# Substitutions in a nanobody against 2-hydroxychromene-2-carboxylate isomerase

The target was 2-hydroxychromene-2-carboxylate isomerase from Myxococcia.

Target sequence: MDSATFDFFYDLSSPYSYLASTQLRGISERTGARPRLYPITLGGLRKATGHQIPPPQQLSYMAQDTARWAQKYGVPMQIPKAFPVSTILPLRTVVAAARNGGGERAMQALFRAYWGEGEDISDPALVERVLRDASLDGKRLVAMAAEQDVKDELRKNTDLALARGVFGVPTIFVGERSFWGNDRLEFVESALRQAPLAK

Starting nanobody, numbered sequentially along the chain: QLQLVESGGGLVQPGGSLRLSCEASGSRSSMNVSAWYRQAPGKQRELVAWILLRGSTEYADSVKGRFTISRDNAKNTVYLQMNSLRPEDTAIYYCAALEVEDNRASFHWGKGTPVTVSS

Here is the predicted structure of the unmutated complex.
């Protein structure tokens, strides 16, 4: 186990994962720890655990709650007009980008496009442009999203999440300790500031 | 502003079927999430079924296998097909929708359509 890392499980479809992602750099700067990023499909997680899509009044509340968190963090937040969209394609482009060290940059750009700017990240042309504007090879990454090994890797990440007991996103691990939700980041940071004792 | 008008309610015998419709007007783009709720006399309003803009559906346990929610986006209409109706399904049925417009989410209710299941 690397005491200088923490694991971040997320789906681009999660506004709370977006909110948490905007805080990772600050956590890293204050603790010296680096995130390991695990894109997963929330739909796959729900199917495996039997959890339903949140009911409409809960979704309406989440719209208000995420706006409050975005204001607190000083980050842009918009509910996309196309909400909800499939995030399978953009998640696969993040998996592909990570192979050359671009995973965090791809994640941040696509989160910002979807939750910050309200753009439809299910559209391949838009994904290509967003990634290109983030200094990544968007055309190649979108093409790679159709490759079987990229599809399999996203599936493996989701299977890993399930095996580690993840039932929702964002979920962060510091060693074996898990923290579910954007509202648990202060505990994540506290855990990172304390040296692991043994393990 | 989004307005929701339910129709299709009525009196039906146990074991019968009804199809409820909810037509949306005042917005062209959508009901991002559409739902049917019901309220029996003296009881709290309860969620029955919901459907996302892209077609994913969920149901309350009490109606699974008997009710089907669907949508026709071209007509801005959401349906609830109710089969194998029981007396405990007697309620006022309300359409509800979550609409995202101008980067805001708002929740809207219809006025309701009564359903009575009685012999």
């Amino acid at each position: 186990m690397d005491s200088a890392t923490f694991d971040f499980f997320y789906d681009l479809s999660s506004p709370y994962s977006y909110l948490a992602s905007t805080q990772l750099r600050g956590i890293s700067e204050r603790t010296g720890a680096r995130p390991r990023l695990y894109p997963i499909t929330l739909g796959g997680l729900r199917k495996a655990t039997g959890h339903q899509i949140p009911p409409p009044q809960q979704l309406s509340y989440m719209a208000q709650d995420t706006a409050r968190w975005a204001q607190k963090y000083g980050v842009p937040m918009q509910i996309p007009k196309a909400f909800p969209v499939s995030t399978i394609l953009p998640l696969r482009t993040v998996v592909a980008a990570a192979r050359n060290g671009g995973g965090e940059r791809a994640m941040q750009a696509l989160f910002r496009a979807y939750w910050g700017e309200g753009e439809d990240i299910s559209d391949p042309a838009l994904v290509e442009r967003v990634l290109r504007d983030a200094s990544l090879d968007g055309k190649r990454l979108v093409a790679m999203a159709a490759e079987q090994d990229v599809k399999d890797e996203l599936r493996k990440n989701t299977d890993l999440a399930l095996a580690r007991g993840v039932f929702g996103v964002p979920t962060i691990f510091v060693g074996e300790r898990s923290f579910w939700g954007n509202d648990r980041l202060e505990f994540v940071e506290s855990a990172l500031r304390q040296a692991p004792l043994a393990k | 502003q989004l307005q929701l008008v339910e129709s299709g309610g009525g009196l039906v015998q146990p074991g019968g079927s009804l199809r409820l419709s909810c037509e949306a007007s005042g917005s062209r783009s959508s009901m991002n999430v559409s739902a049917w709720y019901r309220q029996a006399p003296g009881k709290q309003r309860e969620l029955v079924a919901w459907i996302l803009l892209r077609g994913s559906t969920e149901y309350a346990d009490s109606v699974k296998g008997r009710f089907t929610i669907s949508r026709d986006n071209a007509k801005n209409t959401v349906y609830l097909q109710m089969n194998s109706l029981r007396p405990e399904d007697t309620a006022i049925y309300y359409c509800a929708a979550l609409e995202v417009e101008d980067n805001r989410a708002s929740f809207h209710w219809g006025k309701g359509t009564p359903v009575t299941v009685s012999s």

All structures and effects described here came from computation, and none was measured experimentally.

## p.Ala105Met

The CDR3 substitution p.Ala105Met was predicted to be tolerated, ranking about level with the starting design. Alanine had only grazed target Ala63 and Ile79, whereas the longer methionine packed against target Ile79 and Phe83. The nanobody also shifted on the target, which may have offset the added hydrophobic contact. The starting design remained the incumbent.

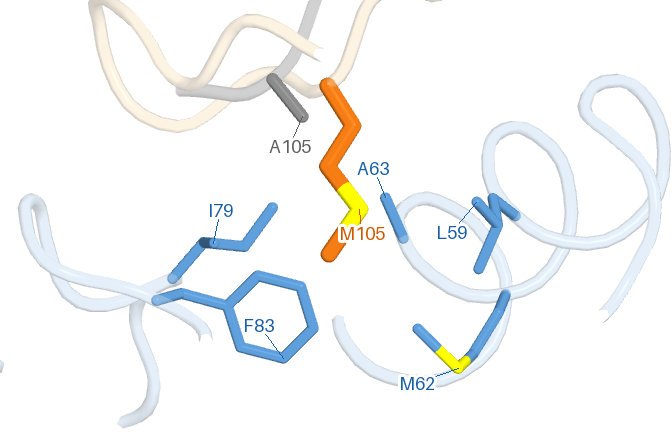
The p.Ala105Met site, with the old side chain gray, the new one orange, and target Leu59, Met62, Ala63, Ile79 and Phe83 blue. In every panel, a dashed line is a polar contact in that particular model; only those that persist from model to model count as bonds in the text.

## p.Leu52Thr

In CDR2, p.Leu52Thr left predicted affinity essentially unchanged and was not kept. Leucine had rested against target Ile53 and Pro84, and the smaller, more polar threonine retained only Pro84. Reaching Ile53 from this position therefore seemed to matter little.

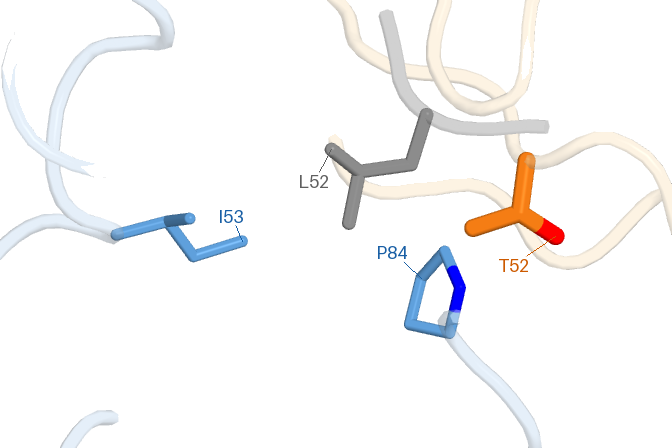
The p.Leu52Thr site beside target Ile53 and Pro84.

## p.Leu52Val/p.Leu98Gln

The p.Leu52Val/p.Leu98Gln variant ranked far lower than the incumbent. Binder Leu52 had contacted target Ile53 and Pro84, and Leu98 in CDR3 had lain against target Ser60. The variant could not be placed reliably on the target, so its contacts were unknown. The earlier tolerance of threonine at 52 cast suspicion on the polar Gln98, although the pair did not separate the two effects.

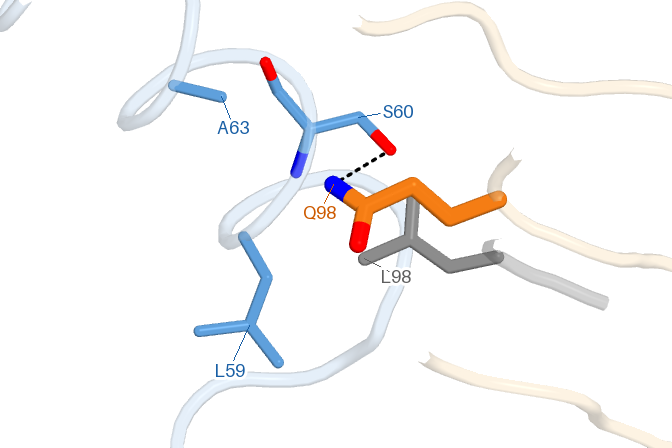
The p.Leu98Gln site with target Leu59, Ser60 and Ala63.

## p.Leu98His

On its own, p.Leu98His was predicted to weaken binding greatly, and leucine stayed. Where leucine had packed against target Ser60, histidine yielded no trustworthy model of the complex. A rigid, polar ring may be a poor replacement for an aliphatic side chain here, but there were no dependable contacts to confirm this.

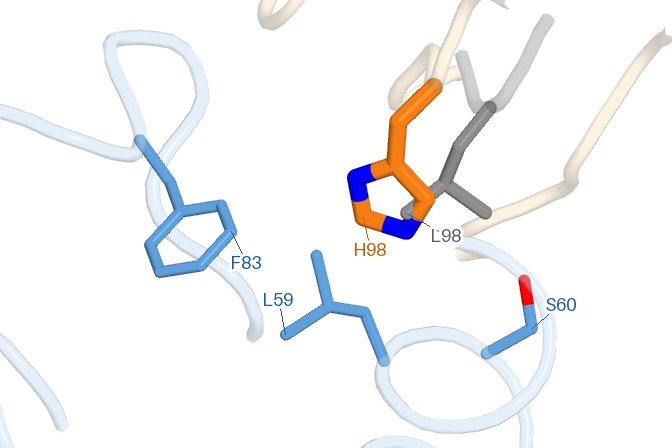
The p.Leu98His site with target Leu59, Ser60 and Phe83.

## p.Asn103Gly

Predicted affinity increased greatly with p.Asn103Gly in CDR3, and this variant became the incumbent. Asparagine had leaned on target Gln78, whereas glycine formed a backbone-to-backbone hydrogen bond with target Ile79. Elsewhere, binder Ala35 met target Pro56, and binder Trp50 gained a hydrogen bond to the backbone of target Ile53. Lacking a side chain, glycine can adopt conformations that other residues disfavor, which may have let the two loops settle together.

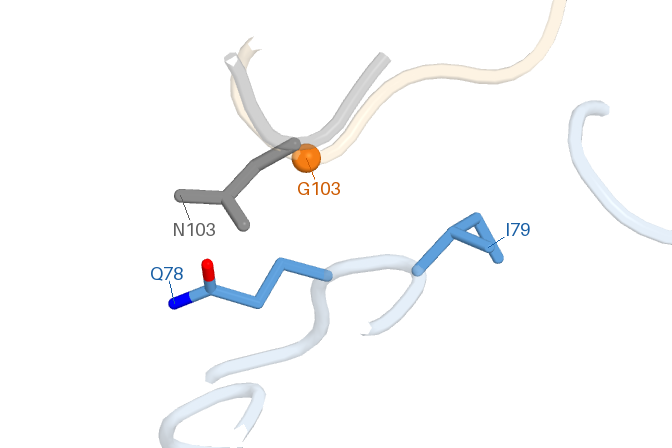
The p.Asn103Gly site alongside target Gln78 and Ile79.

## p.Val33Ile/p.Gly103Lys

The p.Val33Ile/p.Gly103Lys variant was expected to be a weaker binder than the new incumbent. In CDR1, isoleucine contacted target Pro56 as valine had, while Lys103 kept the backbone bond to target Ile79 and added packing against Gln78. Despite some gains elsewhere, binder Ala35 lost target Pro56, Trp50 lost target Gln52, and Tyr37 lost its hydrogen bond to target Gln57. Extra bulk at either position could have disturbed the fit.

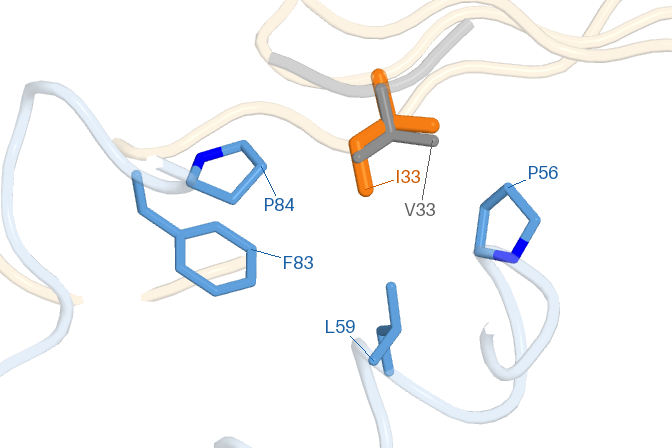
The p.Val33Ile site among target Pro56, Leu59, Phe83 and Pro84.

## p.Phe107Trp

The CDR3 substitution p.Phe107Trp was predicted to be severely damaging. Phenylalanine had covered Pro56 and Gln57 on a target helix, while tryptophan touched Pro56 and Ser60. Binder Ala35 again lost target Pro56, and Trp50 lost both its contact with target Gln52 and its hydrogen bond to target Ile53. The larger ring probably could not fit without displacing other parts of the interface.

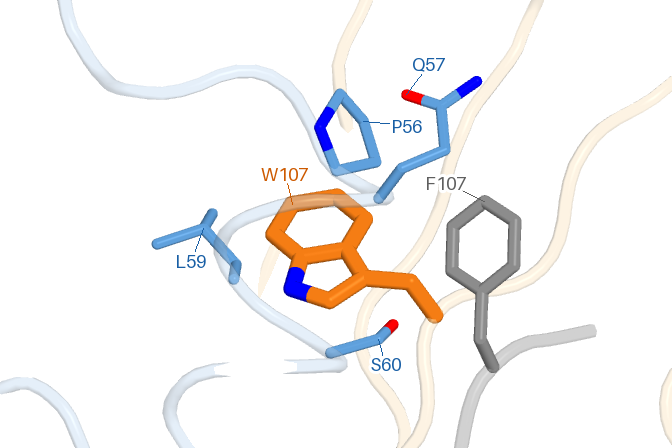
The p.Phe107Trp site with target Pro56, Gln57, Leu59 and Ser60.

## p.Trp50Phe/p.Phe107Tyr

Predicted affinity decreased sharply with p.Trp50Phe/p.Phe107Tyr. In CDR2, Trp50 had spanned target Gln52, Ile53, Pro55 and Pro56 and hydrogen-bonded to the Ile53 backbone. Phenylalanine, smaller and without a side-chain donor, made no consistent contact. Tyr107 kept target Pro56 but exchanged Gln57 for Leu59, and the nanobody moved, bringing its Lys64 near the like-charged target Lys47. Loss of the indole ring was a plausible cause, though the tyrosine may have contributed.

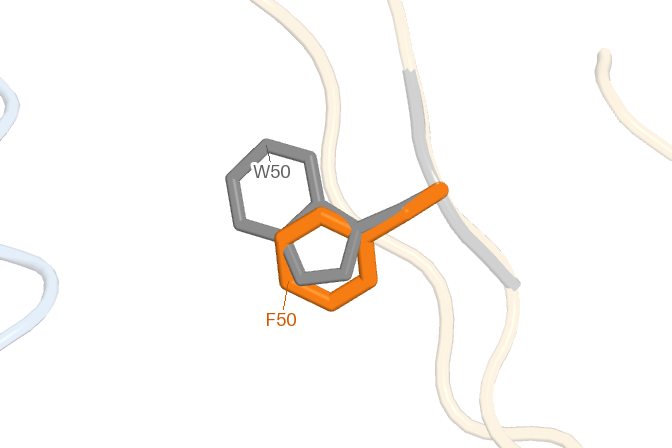
The p.Trp50Phe site, with the old binder overlaid on the new pose and no target residue near enough to draw.

## p.Val33Ile/p.Arg54Gly

The p.Val33Ile/p.Arg54Gly pair ranked lower than the incumbent. Ile33 added target Leu59 to the Pro56 contact that valine had made. In CDR2, Arg54 had only brushed target Pro84 and Val85, and glycine had no lasting contact. Binder Leu47 gained target Pro56, but Ala35 lost it, and Trp50 lost its hydrogen bond to target Ile53. Both Ile33 variants had fallen short, hinting at crowding, but each carried a second substitution.

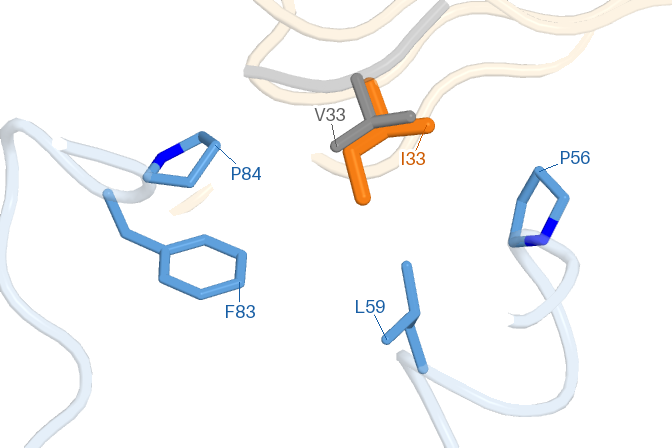
The p.Val33Ile site in this variant, with target Pro56, Leu59, Phe83 and Pro84.

## p.Gly103Ser

The p.Gly103Ser substitution was predicted to weaken binding, so glycine was retained. Serine gave up the backbone hydrogen bond to target Ile79 and lay against target Gln78, as asparagine and lysine had. Even a small side chain thus appeared unfavorable here. Because lysine had preserved the bond, however, a side chain did not necessarily prevent it.

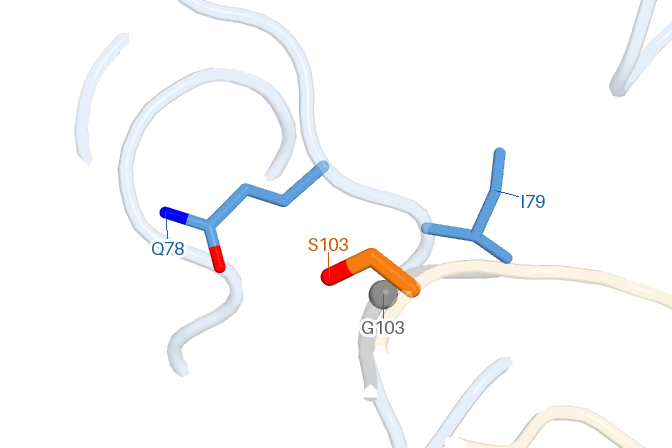
The p.Gly103Ser site next to target Gln78 and Ile79.

## p.Trp50Asn

With p.Trp50Asn, the nanobody was expected to be a much weaker binder. Tryptophan's broad packing and hydrogen bond gave way to a glancing contact with target Ile53. The nanobody changed position, its Val33 and Ala35 leaving target Pro56 and its Tyr37 losing the bond to target Gln57. This single substitution suggested that the large ring helped to seat the whole interface.

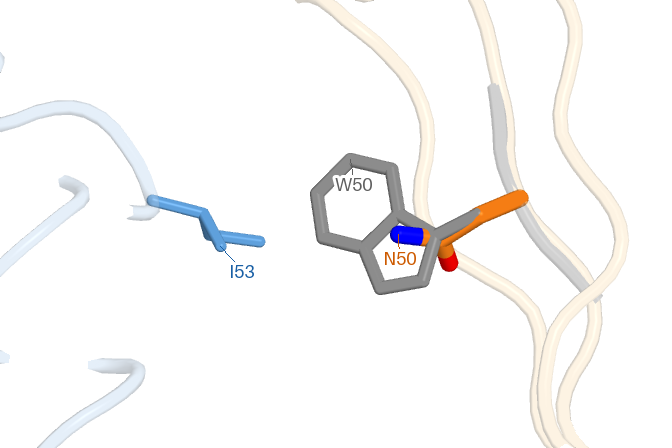
The p.Trp50Asn site near target Ile53, with the old binder overlaid on the new pose.

## p.Val33Leu/p.Phe107Tyr

The p.Val33Leu/p.Phe107Tyr combination was predicted to be damaging. Binder residue 33 moved from target Pro56 to Pro84, and Tyr107 again touched target Pro56 and Leu59 instead of Pro56 and Gln57. In the shifted complex, binder Ala35 and Tyr37 lost their partners. Both Tyr107 variants had moved, so the added hydroxyl may have been awkward, but it was never tested alone.

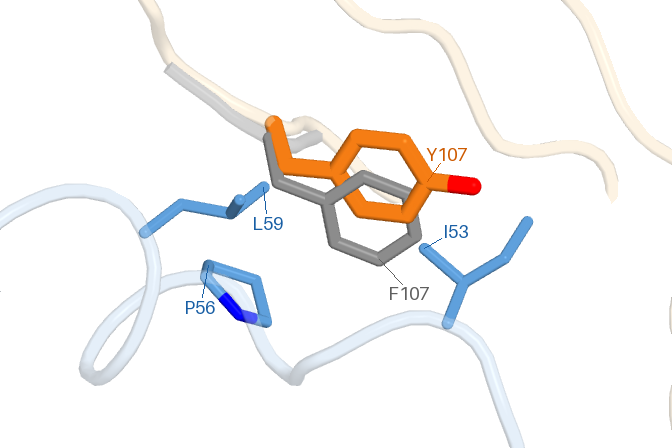
The p.Phe107Tyr site with target Ile53, Pro56 and Leu59, the old binder overlaid on the new pose.

## p.Leu53Pro

In CDR2, p.Leu53Pro was predicted to strengthen binding and joined Gly103 in the incumbent. Leucine had scarcely reached target Ala82 and Phe83, whereas proline packed against target Pro84, and binder Val33 gained target Leu59. Proline restricts the backbone and may have held the loop in a suitable shape. The gain came even though binder Asn32 lost a hydrogen bond to the target Lys81 backbone and Tyr37 parted from target Gln57.

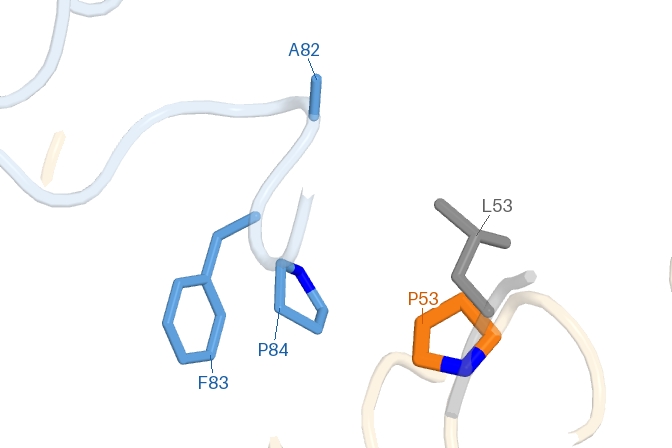
The p.Leu53Pro site facing target Ala82, Phe83 and Pro84.

## p.Trp50Tyr

The p.Trp50Tyr variant ranked lower than the updated incumbent. Like tryptophan, tyrosine hydrogen-bonded to the target Ile53 backbone and covered Pro55 and Pro56, though its other packing moved from Gln52 to Ile53 and Pro54. Binder Glu58 and Tyr59, however, lost their hydrogen bonds to target Ile53 and Gln52, respectively. Tyrosine seemed to imitate tryptophan locally at the expense of these neighbors.

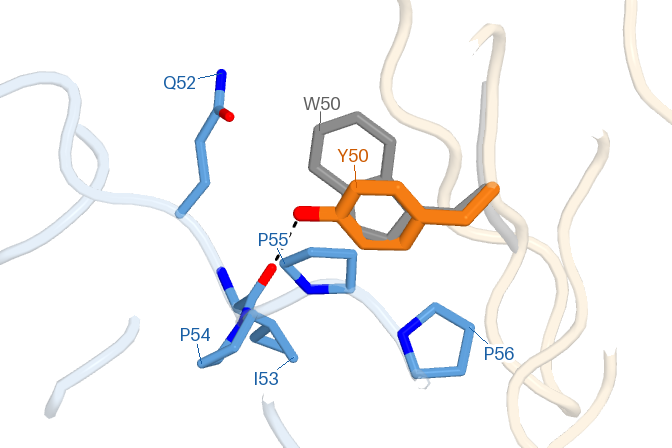
The p.Trp50Tyr site along the target stretch from Gln52 to Pro56.

## p.Ala105Leu/p.Ser106Pro

The CDR3 pair p.Ala105Leu/p.Ser106Pro was predicted to be advantageous, and both substitutions entered the incumbent. Where alanine had made only marginal contacts, Leu105 packed against target Leu59, Ala63, Ile79 and Phe83, and its backbone hydrogen-bonded to target Ser60. Pro106, like serine before it, merely skimmed Ser60. Binder Tyr37 regained target Gln57, while Leu98 left Ser60. Leucine plausibly filled a hydrophobic patch while proline stiffened the loop, but their contributions were not separated.

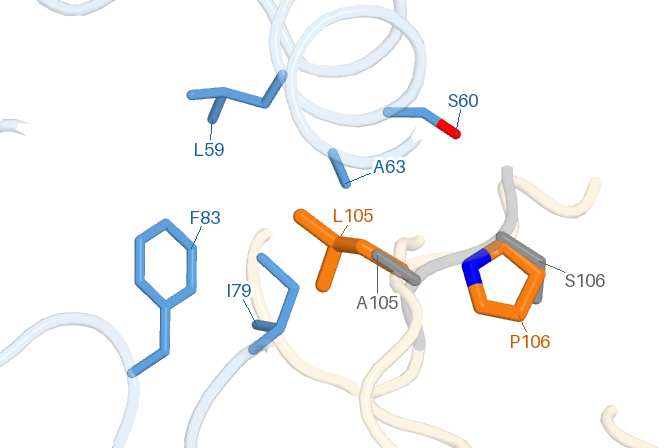
The p.Ala105Leu/p.Ser106Pro sites with target Leu59, Ser60, Ala63, Ile79 and Phe83.

## p.Val100Tyr

Predicted affinity decreased with p.Val100Tyr in CDR3, leaving the incumbent in place. Valine had contacted target Ile79 and Lys81, while tyrosine lay against Pro80 and Lys81. Binder Leu105 lost target Leu59 and Ala63, suggesting that the bulky ring drew the loop partly off the hydrophobic patch.

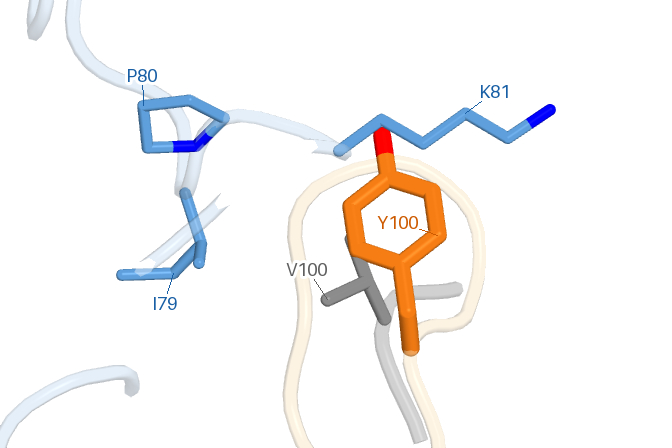
The p.Val100Tyr site beside target Ile79, Pro80 and Lys81.

## The final design: p.Leu53Pro/p.Asn103Gly/p.Ala105Leu/p.Ser106Pro

The last incumbent was the best design overall and ranked far higher than the starting nanobody, with a confidently predicted interface.

Final sequence: QLQLVESGGGLVQPGGSLRLSCEASGSRSSMNVSAWYRQAPGKQRELVAWILPRGSTEYADSVKGRFTISRDNAKNTVYLQMNSLRPEDTAIYYCAALEVEDGRLPFHWGKGTPVTVSS

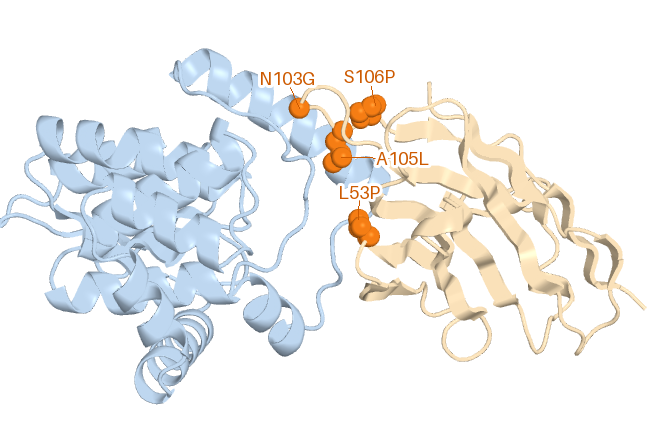
The final complex, with the target pale blue, the binder pale orange, and side chains that differ from the start as orange spheres.

## What the predictions favored

The predictions favored a binder that enclosed the proline-rich target stretch from Gln52 to Gln57. Binder Trp50 supplied a broad ring and a hydrogen-bond donor, and Phe107 and Val33 gave nonpolar contact with target Pro56. Binder Tyr37, Glu58 and Tyr59 added hydrogen bonds around them.

Toward the target loop from Ile79 to Pro84, the preferred binder residues were glycine at 103 for backbone pairing, a compact valine at 100 and proline at 53. Leucine at 105, accompanied by proline at 106, covered the hydrophobic patch between that loop and the target helix. Binder position 98 favored leucine, while 52 tolerated threonine.

The models argued against smaller residues at 50, polar ones at 98, side chains at 103, and larger ones at 100 or 107. Enlarging Val33 also looked unpromising, although it was only tried in pairs. A new contact was often predicted to bring no benefit when the surrounding interface was rearranged along with it.